The target is a cupin domain-containing protein from Halobacteria.

Target sequence: MSPSVVSLDDLDGDPHAAVFPGEEPKTVRLTLDAGESVPAHQHPGRTVVCHVLSGEVEMALGDDEVTVGAGEVARFDGGQDISPTAVEPSVALLVLAERPE

Starting antibody Fv, with heavy (HC) and light (LC) chains each numbered sequentially: VH: EVKLVESGGGLVKPGGSLKLSCAASGFTLNDYKLSWVRQSPEKRLEWVAEVDTEIDAVYYPDTVTGRFTISRDNAKNILYLEMSSLRSEDTAMYYCTRSKTRSGRSTAFAYWGQGTLVTVSA VL: DILLTQSPASLSASVGETVTITCRASENIGNGLAWYQQKQGKSPQLLVYNANSLDEGVPSRFSGSGSDTQFSLKINTLQPEDFGTYYCQHYYRHPYTFGGGTKLEIK

This is the structural model for those sequences.
């Protein structure tokens, strides 16, 4: 696999944009305006690593909620209901790792 | 030629389960958004599941969340809908659909199968 | 959820007439609206996407218009094969929803 360099600012798509389309590891830029939410969804078979690059995101994760601020990293199961809400304009990088059997 | 063929429908009692299949040909599942859409006996159309293959995300409306699971087998090029805790309101013709364009784009349901009938009756 | 209200629910017309069907969205959906035709005993088929773009192979007598909350499907010079049921549907955000349908019948 040859190295790839992508500028996140150049990606087309909101709230989700694929960073490396069609390739593993699945890498997604999440962009939300203040107060914007993504409807509940799942990433089956994945562990999600979420790095908030700017802003602050409240993550509804099943019955739990966690707040992830700029510079923080969260890790959670993709098989549950996930619904992020931006407290302020936010950008995050998501890596969707395959779970081992 | 793009083709979608649904199967696995039938008669089931309330609380029961069914697994629907959609055999796809003429395209690779992993290049598109894929959905299940149902049509009630009263002819109302309802979207009930989507997989966005670009970001590996699945979405459901509140009417079916927790009871329906969309999945796929890329090697066989088959899309699935697992349905559990079935209710009489789930009685419908179930259609498999594919987006017009690749994942990540604004999309309509461009291709439809012939449908498979699910009847939920005591 | 975004509610789509179609008008009329049913419509009788003769071959050769021009008809217009409307779809109103409960909130601004930009151009994220499609129109489908369903003939008796068949699955729906895409006619128009992005409010005003004809799908491949759709006759030019069909046209879509509108944006934001008000949308129309116009069928010029009705042909015998145009009778059936027409649905609008938005894909602006999840959940996607459909209008209630418009049944177009021969007079």
């Amino acid at each position: 696999m040859s190295p790839s360099v992508v500028s996140l600012d150049d990606l087309d798509g909101d709230p989700h944009a694929a960073v490396f389309p069609g390739e593993e590891p699945k890498t997604v830029r999440l962009t939300l305006d203040a107060g914007e939410s993504v409807p509940a969804h799942q990433h089956p078979g994945r562990t999600v690593v979420c790095h908030v690059l700017s802003g602050e995101v409240e993550m509804a994760l099943g019955d739990d909620e966690v707040t992830v601020g700029a510079g923080e990293v969260a890790r959670f199961d993709g098989g549950q209901d996930i619904s992020p809400t931006a407290v302020e304009p936010s950008v995050a990088l998501l890596v969707l790792a395959e779970r081992p059997e | 030629e793009v083709k979608l063929v649904e199967s696995g429908g039938g008669l089931v009692k309330p609380g029961g389960s069914l697994k629907l299949s959609c055999a796809a040909s003429g395209f690779t599942l992993n290049d598109y958004k894929l959905s299940w859409v149902r049509q009630s006996p009263e002819k109302r159309l309802e979207w009930v599941a989507e997989v966005d293959t670009e970001i590996d995300a699945v979405y459901y409306p509140d009417t079916v969340t927790g009871r329906f699971t969309i999945s796929r087998d890329n090697a066989k090029n088959i899309l699935y809908l697992e349905m559990s805790s079935l209710r009489s309101e789930d009685t419908a013709m179930y259609y498999c659909t594919r987006s017009k364009t690749r994942s990540g784009r604004s999309t309509a349901f461009a291709y439809w199968g012939q449908g498979t009938l699910v009847t939920v009756s005591a | 959820d975004i509610l789509l209200t179609q008008s009329p629910a049913s419509l009788s017309a003769s071959v050769g007439e021009t008809v217009t069907i409307t779809c109103r969205a409960s909130e601004n959906i930009g151009n994220g609206l499609a129109w489908y035709q369903q003939k008796q005993g068949k699955s729906p088929q895409l006619l128009v996407y992005n409010a005003n773009s004809l799908d491949e192979g759709v006759p030019s007598r069909f046209s879509g218009s509108g944006s934001d909350t008000q949308f129309s499907l116009k069928i010029n010079t009705l042909q015998p094969e145009d009778f059936g049921t027409y649905y609008c549907q938005h894909y602006y955000r999840h959940p996607y929803t459909f209008g209630g349908g418009t049944k177009l019948e021969i007079k």

All structures and binding effects described here are computed predictions, not measurements.

What is the expected outcome of HC D56Y/A57F/R102E relative to the starting design?

Prediction: Binding is likely much impaired, and the complex cannot be modelled reliably. In CDR-H2, HC Asp56 originally forms a salt bridge with target Arg46 and a backbone hydrogen bond to target His43. HC Ala57 grazes target His41, Gln42 and His43, while HC Arg102 in CDR-H3 brushes target Pro21. Lost charge pairing and aromatic crowding are both plausible causes. The starting design stays.

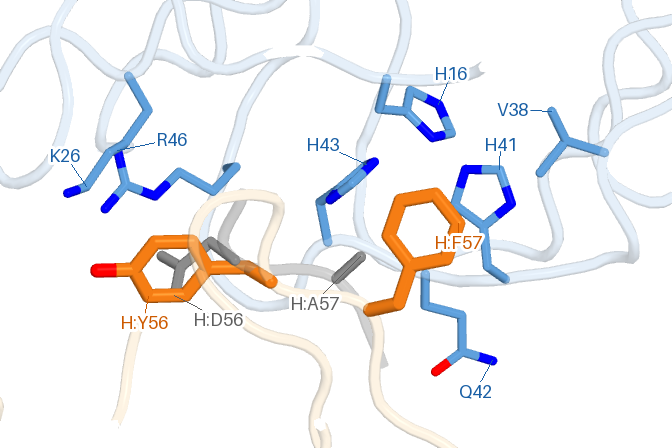
HC D56Y/A57F near target His41, His43 and Arg46, with old side chains gray, new ones orange and target residues blue. Dashes in these pictures mark polar contacts in a single prediction; the text follows the consensus of the predictions, so the two can differ.

Is HC T53F/V58T/Y59H likely to gain or lose affinity?

Prediction: It likely loses a great deal, and no dependable binding geometry emerges. Originally, HC Thr53 makes a backbone hydrogen bond to target Lys26, HC Val58 pairs backbones with target Gln42 and rests against it and Pro44, and HC Tyr59 leans on target His41. Added bulk at 53 or greater polarity at 58 and 59 may spoil this fit. The mutations are dropped.

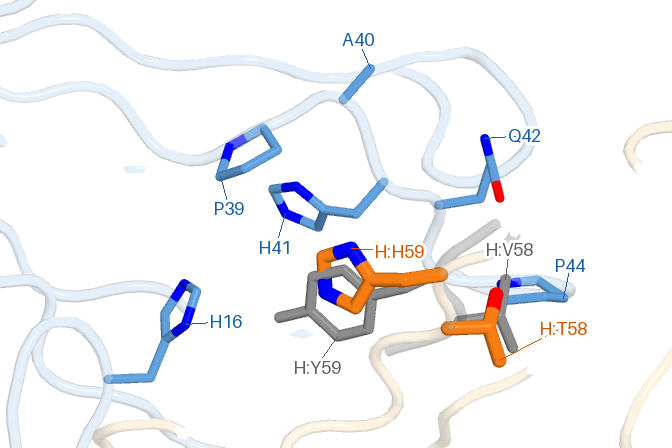
HC V58T/Y59H near target His41, Gln42 and Pro44.

How would HC D31G/G104N change engagement with the target?

Prediction: It strengthens engagement. HC Gly104 in CDR-H3 has no lasting contact, whereas Asn104 hydrogen-bonds to the backbone of target Asp12 and lies against target Ala17. HC position 31 in CDR-H1 makes no lasting contact either way. The new amide offers a plausible explanation, though it is not tested alone. This becomes the best design so far.

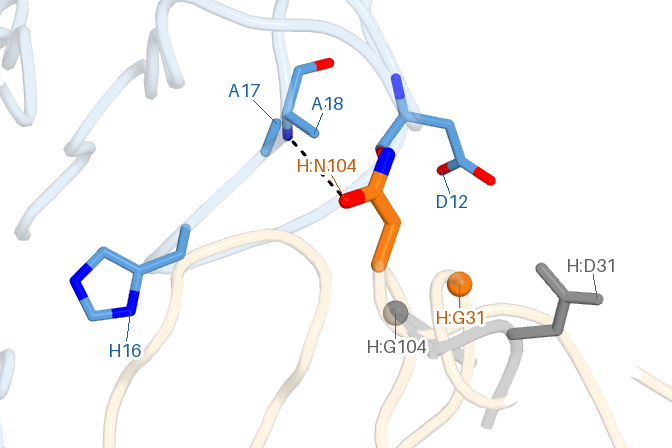
HC G104N/D31G with target Asp12 and Ala17.

Does HC E54D/N104I do anything to binding?

Prediction: Yes, it weakens it. HC Glu54 now touches target Pro21 and hydrogen-bonds to the backbone of target Gly22; the shorter Asp54 lies against target Ala18 instead. HC Ile104 contacts target Asp12 and Gly13, but its hydrocarbon side chain cannot replace asparagine's hydrogen bond, which may explain the loss. Neither mutation is kept.

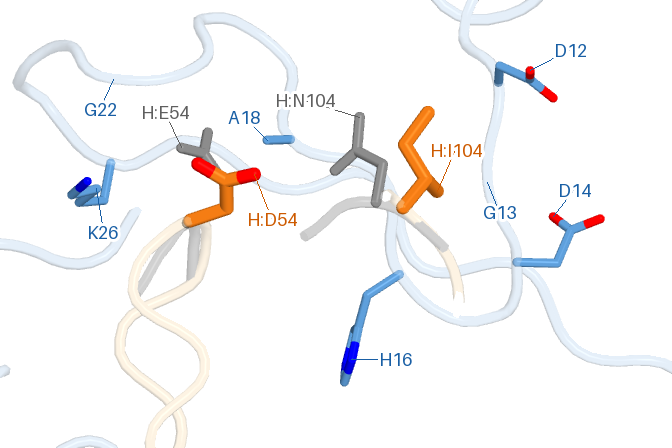
HC N104I/E54D with target Asp12, Gly13, Ala18 and Gly22.

How is HC E54N/I55L expected to compare with the best design so far?

Prediction: Binding is likely much impaired. HC Asn54 retains glutamate's contacts with target Pro21 and Gly22 and adds target Ala18. HC Leu55, like isoleucine, sits against target His16 and Val28 and keeps the backbone hydrogen bond to target His43. These contacts do not explain the drop, though the lost charge or altered branching might matter. Both mutations are discarded.

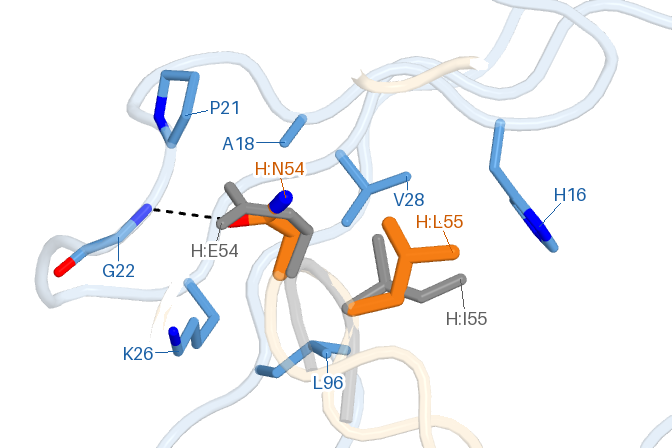
HC I55L/E54N with target His16, Ala18, Pro21, Gly22 and Val28.

Would HC Y32W/E54D with LC G32D gain or lose affinity?

Prediction: It likely gains affinity. HC Asp54 again trades target Pro21 and Gly22 for Ala18. Neither HC position 32 in CDR-H1 nor LC position 32 in CDR-L1 holds a steady target contact, before or after, so the gain has no clear contact explanation. It does show that Asp54 can be accommodated, pointing suspicion at Ile104 in the earlier trial. All three mutations are carried forward.

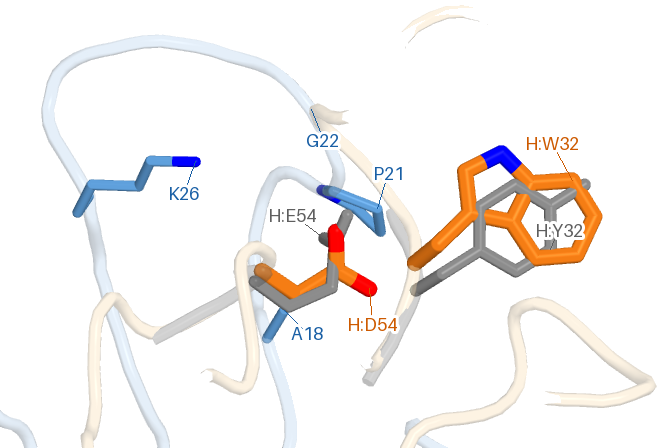
HC E54D/Y32W with target Ala18, Pro21 and Gly22.

How would HC A57S alter the binder's hold on the target?

Prediction: It weakens it. Like alanine, HC Ser57 only skims target His41, Gln42 and His43, while HC Asn104 gains a hydrogen bond to the backbone of target Ala18. The contacts reveal no obvious loss, but a hydroxyl may be costly to shield from water without a bonding partner. Ala57 stays.

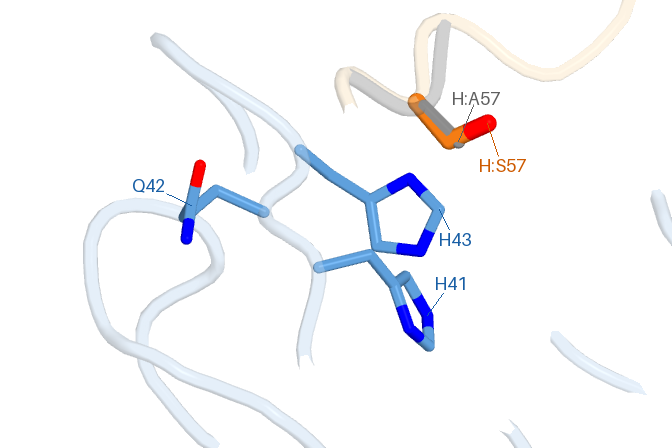
HC A57S beside target His41, Gln42 and His43.

Does HC D56Q/Y59K affect binding at all?

Prediction: Yes, it weakens it greatly, leaving the binder's placement uncertain. HC Asp56 pairs with target Arg46, despite lying near the like-charged target Glu24, and neutral glutamine cannot form that salt bridge. HC Lys59 replaces the ring resting on target His41 with a flexible, positive side chain. Either could be responsible, and neither is kept.

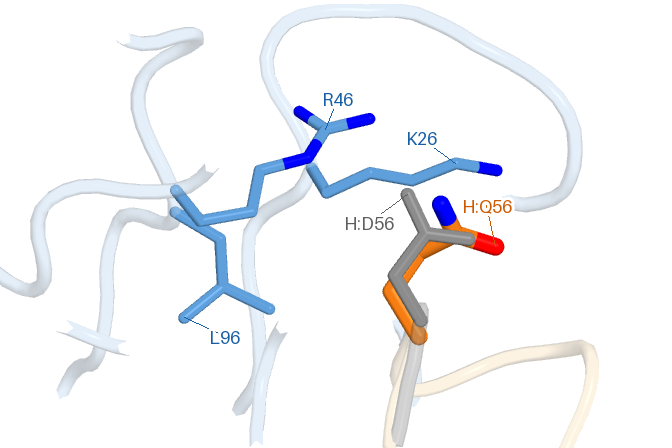
HC D56Q near target Lys26, Arg46 and Leu96.

What outcome is expected for HC V58I against the best design so far?

Prediction: Binding is likely much impaired. HC Ile58 preserves the backbone pairing with target Gln42 and the contact with target Pro44, but loses valine's close fit against Gln42. HC Asn104 gains a hydrogen bond to the backbone of target Ala18 without rescuing the design. Such a large cost for one extra carbon suggests a tight steric requirement. Val58 stays.

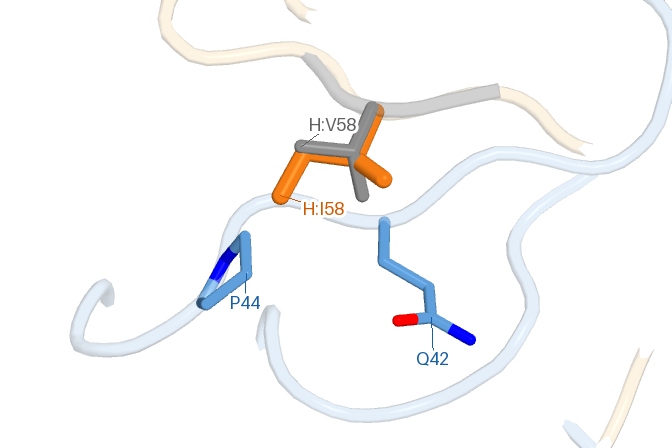
HC V58I beside target Gln42 and Pro44.

Is affinity likely to rise or fall with HC D54E/V58I and LC N52D?

Prediction: It likely falls. HC Glu54 keeps target Ala18 and regains target Pro21 and the hydrogen bond to Gly22, and HC Asp56 no longer lies close to target Glu24. LC position 52 in CDR-L2 has no lasting contact either way. HC Ile58 again loses the fit against target Gln42 and is the likeliest cause, although its companions may soften the penalty. None is carried forward.

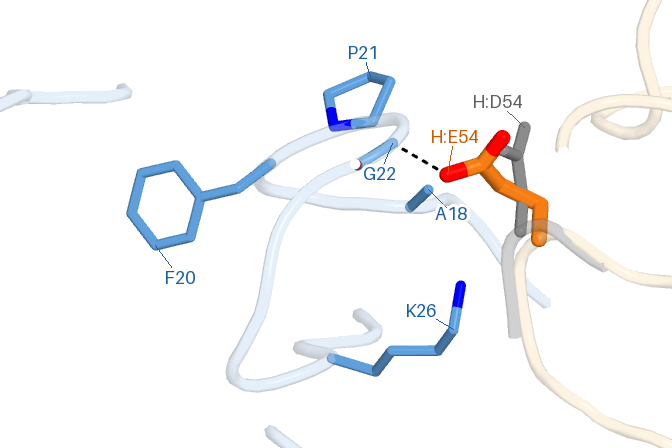
HC D54E with target Ala18, Pro21 and Gly22.

How would LC R93T change engagement with the target?

Prediction: It strengthens engagement. LC Arg93 in CDR-L3 has no steady contact, and Thr93 just brushes target Pro39, against which the neighbouring LC His94 rests. So light a touch hardly explains the gain; a compact, uncharged side chain may simply suit this edge of the interface. This becomes the best design so far.

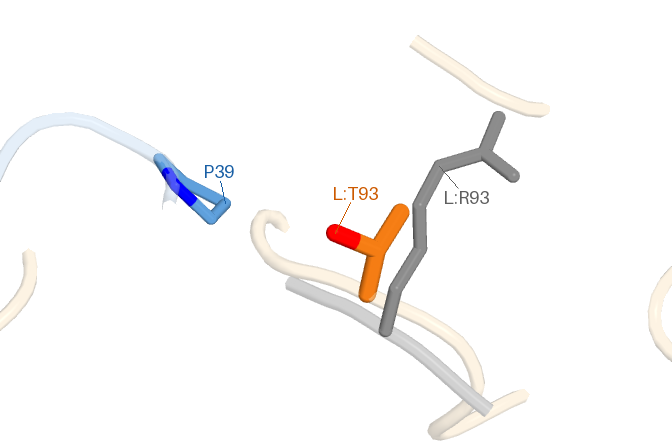
LC R93T near target Pro39.

Does HC D56W/A57V/R105Y make any difference to binding?

Prediction: Yes, it weakens it greatly. HC Trp56 lies against target Pro44 and Arg46 and hydrogen-bonds to Pro44's backbone, but forfeits the salt bridge with Arg46. HC Tyr105 gives up arginine's salt bridge with target Asp12 for contact with Asp12 and Gly13 and a hydrogen bond to Gly13's backbone. HC Val57 settles against target His41 and His43, and HC Tyr59 reaches target Val38, while HC Ile55 loses its hydrogen bond to target His43. The added packing apparently cannot replace the lost polar interactions. The mutations are dropped.

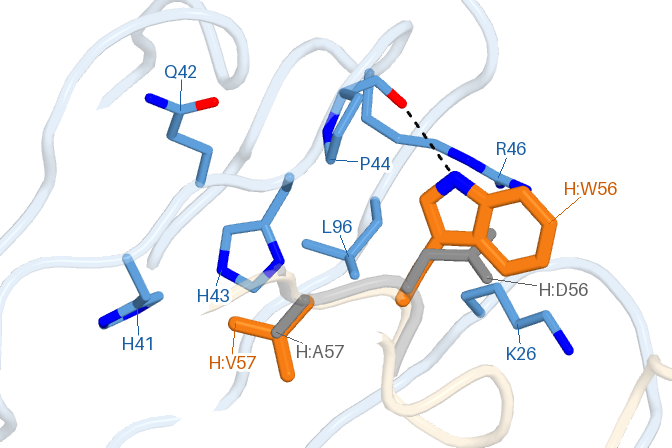
HC D56W/A57V with target His41, His43, Pro44 and Arg46.

What is the expected outcome of HC D54E relative to the best design so far?

Prediction: Binding is likely comparable. HC Glu54 exchanges aspartate's contact with target Ala18 for a backbone hydrogen bond to target Lys26. Either acid seems acceptable, which suggests that the earlier gain with HC E54D owes more to the accompanying HC Y32W, LC G32D or both. Asp54 stays.

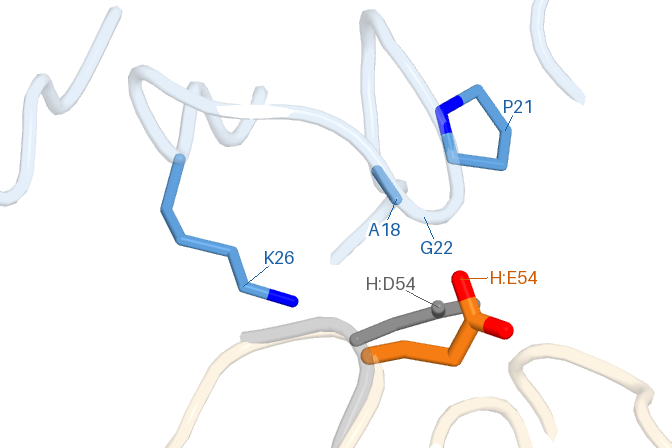
HC D54E with target Ala18 and Lys26.

Is HC T53P/R105N likely to gain or lose affinity?

Prediction: It likely loses affinity. HC Pro53 keeps the backbone hydrogen bond to target Lys26, and HC Asp56 is no longer close to target Glu24. However, HC Asn105 only grazes target Asp14, whereas arginine pairs with target Asp12. Losing that salt bridge is a plausible cause, though proline could also strain CDR-H2. Neither mutation is kept.

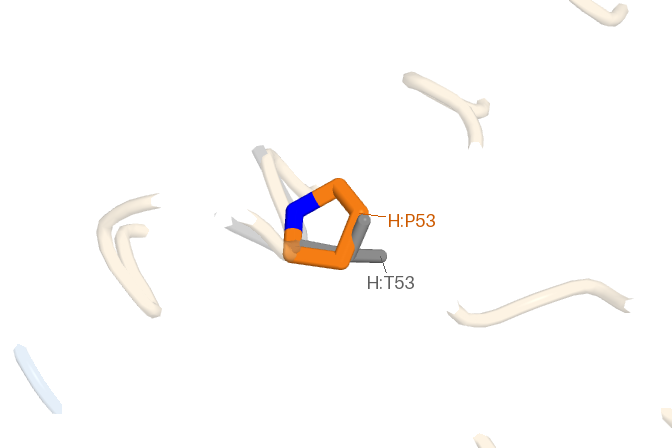
HC T53P, with no target residue close enough to be drawn.

How would HC W32Y/T101Y/S106H affect engagement?

Prediction: It weakens engagement. These positions in CDR-H1 and CDR-H3 lack steady target contacts both before and after, so any effect is presumably indirect, perhaps through loop shape. The result fits a benefit from HC Trp32 without isolating one. The best design so far stands.

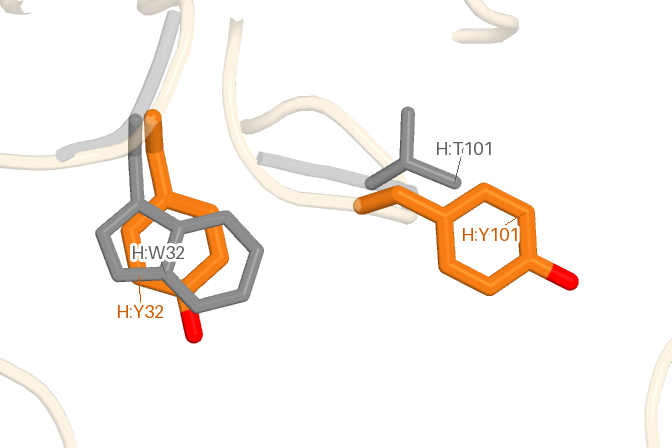
HC W32Y/T101Y, with no target residue near enough to be shown.

Does HC A57V/Y59F do anything to binding?

Prediction: Not really, it is about neutral. HC Val57 sits more firmly than alanine against target His41 and His43, and HC Phe59 keeps tyrosine's contact with target His41 while adding target Val38. This suggests that modest nonpolar growth at 57 is tolerated and that the ring at 59 matters more than its hydroxyl. The pair is not carried forward.

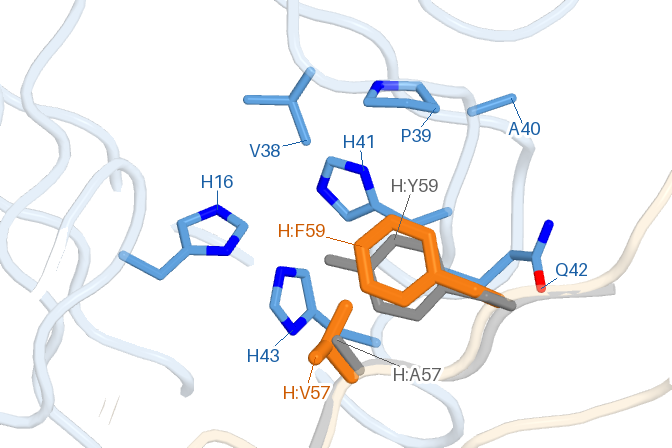
HC Y59F/A57V with target Val38, His41 and His43.

The best design overall carries HC D31G/Y32W/E54D/G104N and LC G32D/R93T. It is predicted to bind far better than the start, with a confidently modelled interface.

Final sequence: VH: EVKLVESGGGLVKPGGSLKLSCAASGFTLNGWKLSWVRQSPEKRLEWVAEVDTDIDAVYYPDTVTGRFTISRDNAKNILYLEMSSLRSEDTAMYYCTRSKTRSNRSTAFAYWGQGTLVTVSA VL: DILLTQSPASLSASVGETVTITCRASENIGNDLAWYQQKQGKSPQLLVYNANSLDEGVPSRFSGSGSDTQFSLKINTLQPEDFGTYYCQHYYTHPYTFGGGTKLEIK

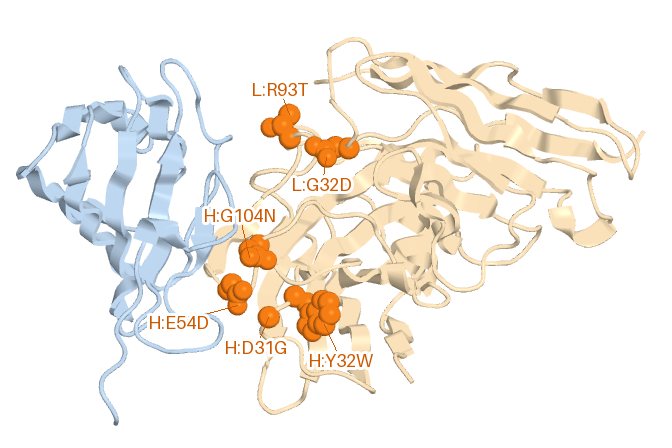
The whole final complex, with the target pale blue, the binder pale orange and side chains that differ from the start as orange spheres.

What does this target want from a binder?

The predictions favor preserving CDR-H2, which carries most of the interface. That means a carboxylate at HC 56 for target Arg46, HC Ile55 against target His16 and Val28, HC Val58 fitted to target Gln42 and Pro44, and an aromatic ring at HC 59 on target His41. HC Thr53 supplies a backbone hydrogen bond to target Lys26, HC 54 accepts either acid, and HC 57 suits a small nonpolar side chain.

Around this core, they favor HC Asn104 as a hydrogen-bonding partner and HC Arg105 as a positive charge for target Asp12, with LC Thr93 and His94 beside target Pro39. HC Gly31, HC Trp32 and LC Asp32 belong to favored combinations, although their individual roles are unresolved.

The clearest things to avoid are HC Ile58 and HC Ser57, each predicted to weaken binding on its own. Replacing HC Asp56 or Arg105 also fares poorly in every combination tried, even where the substitutes make new contacts.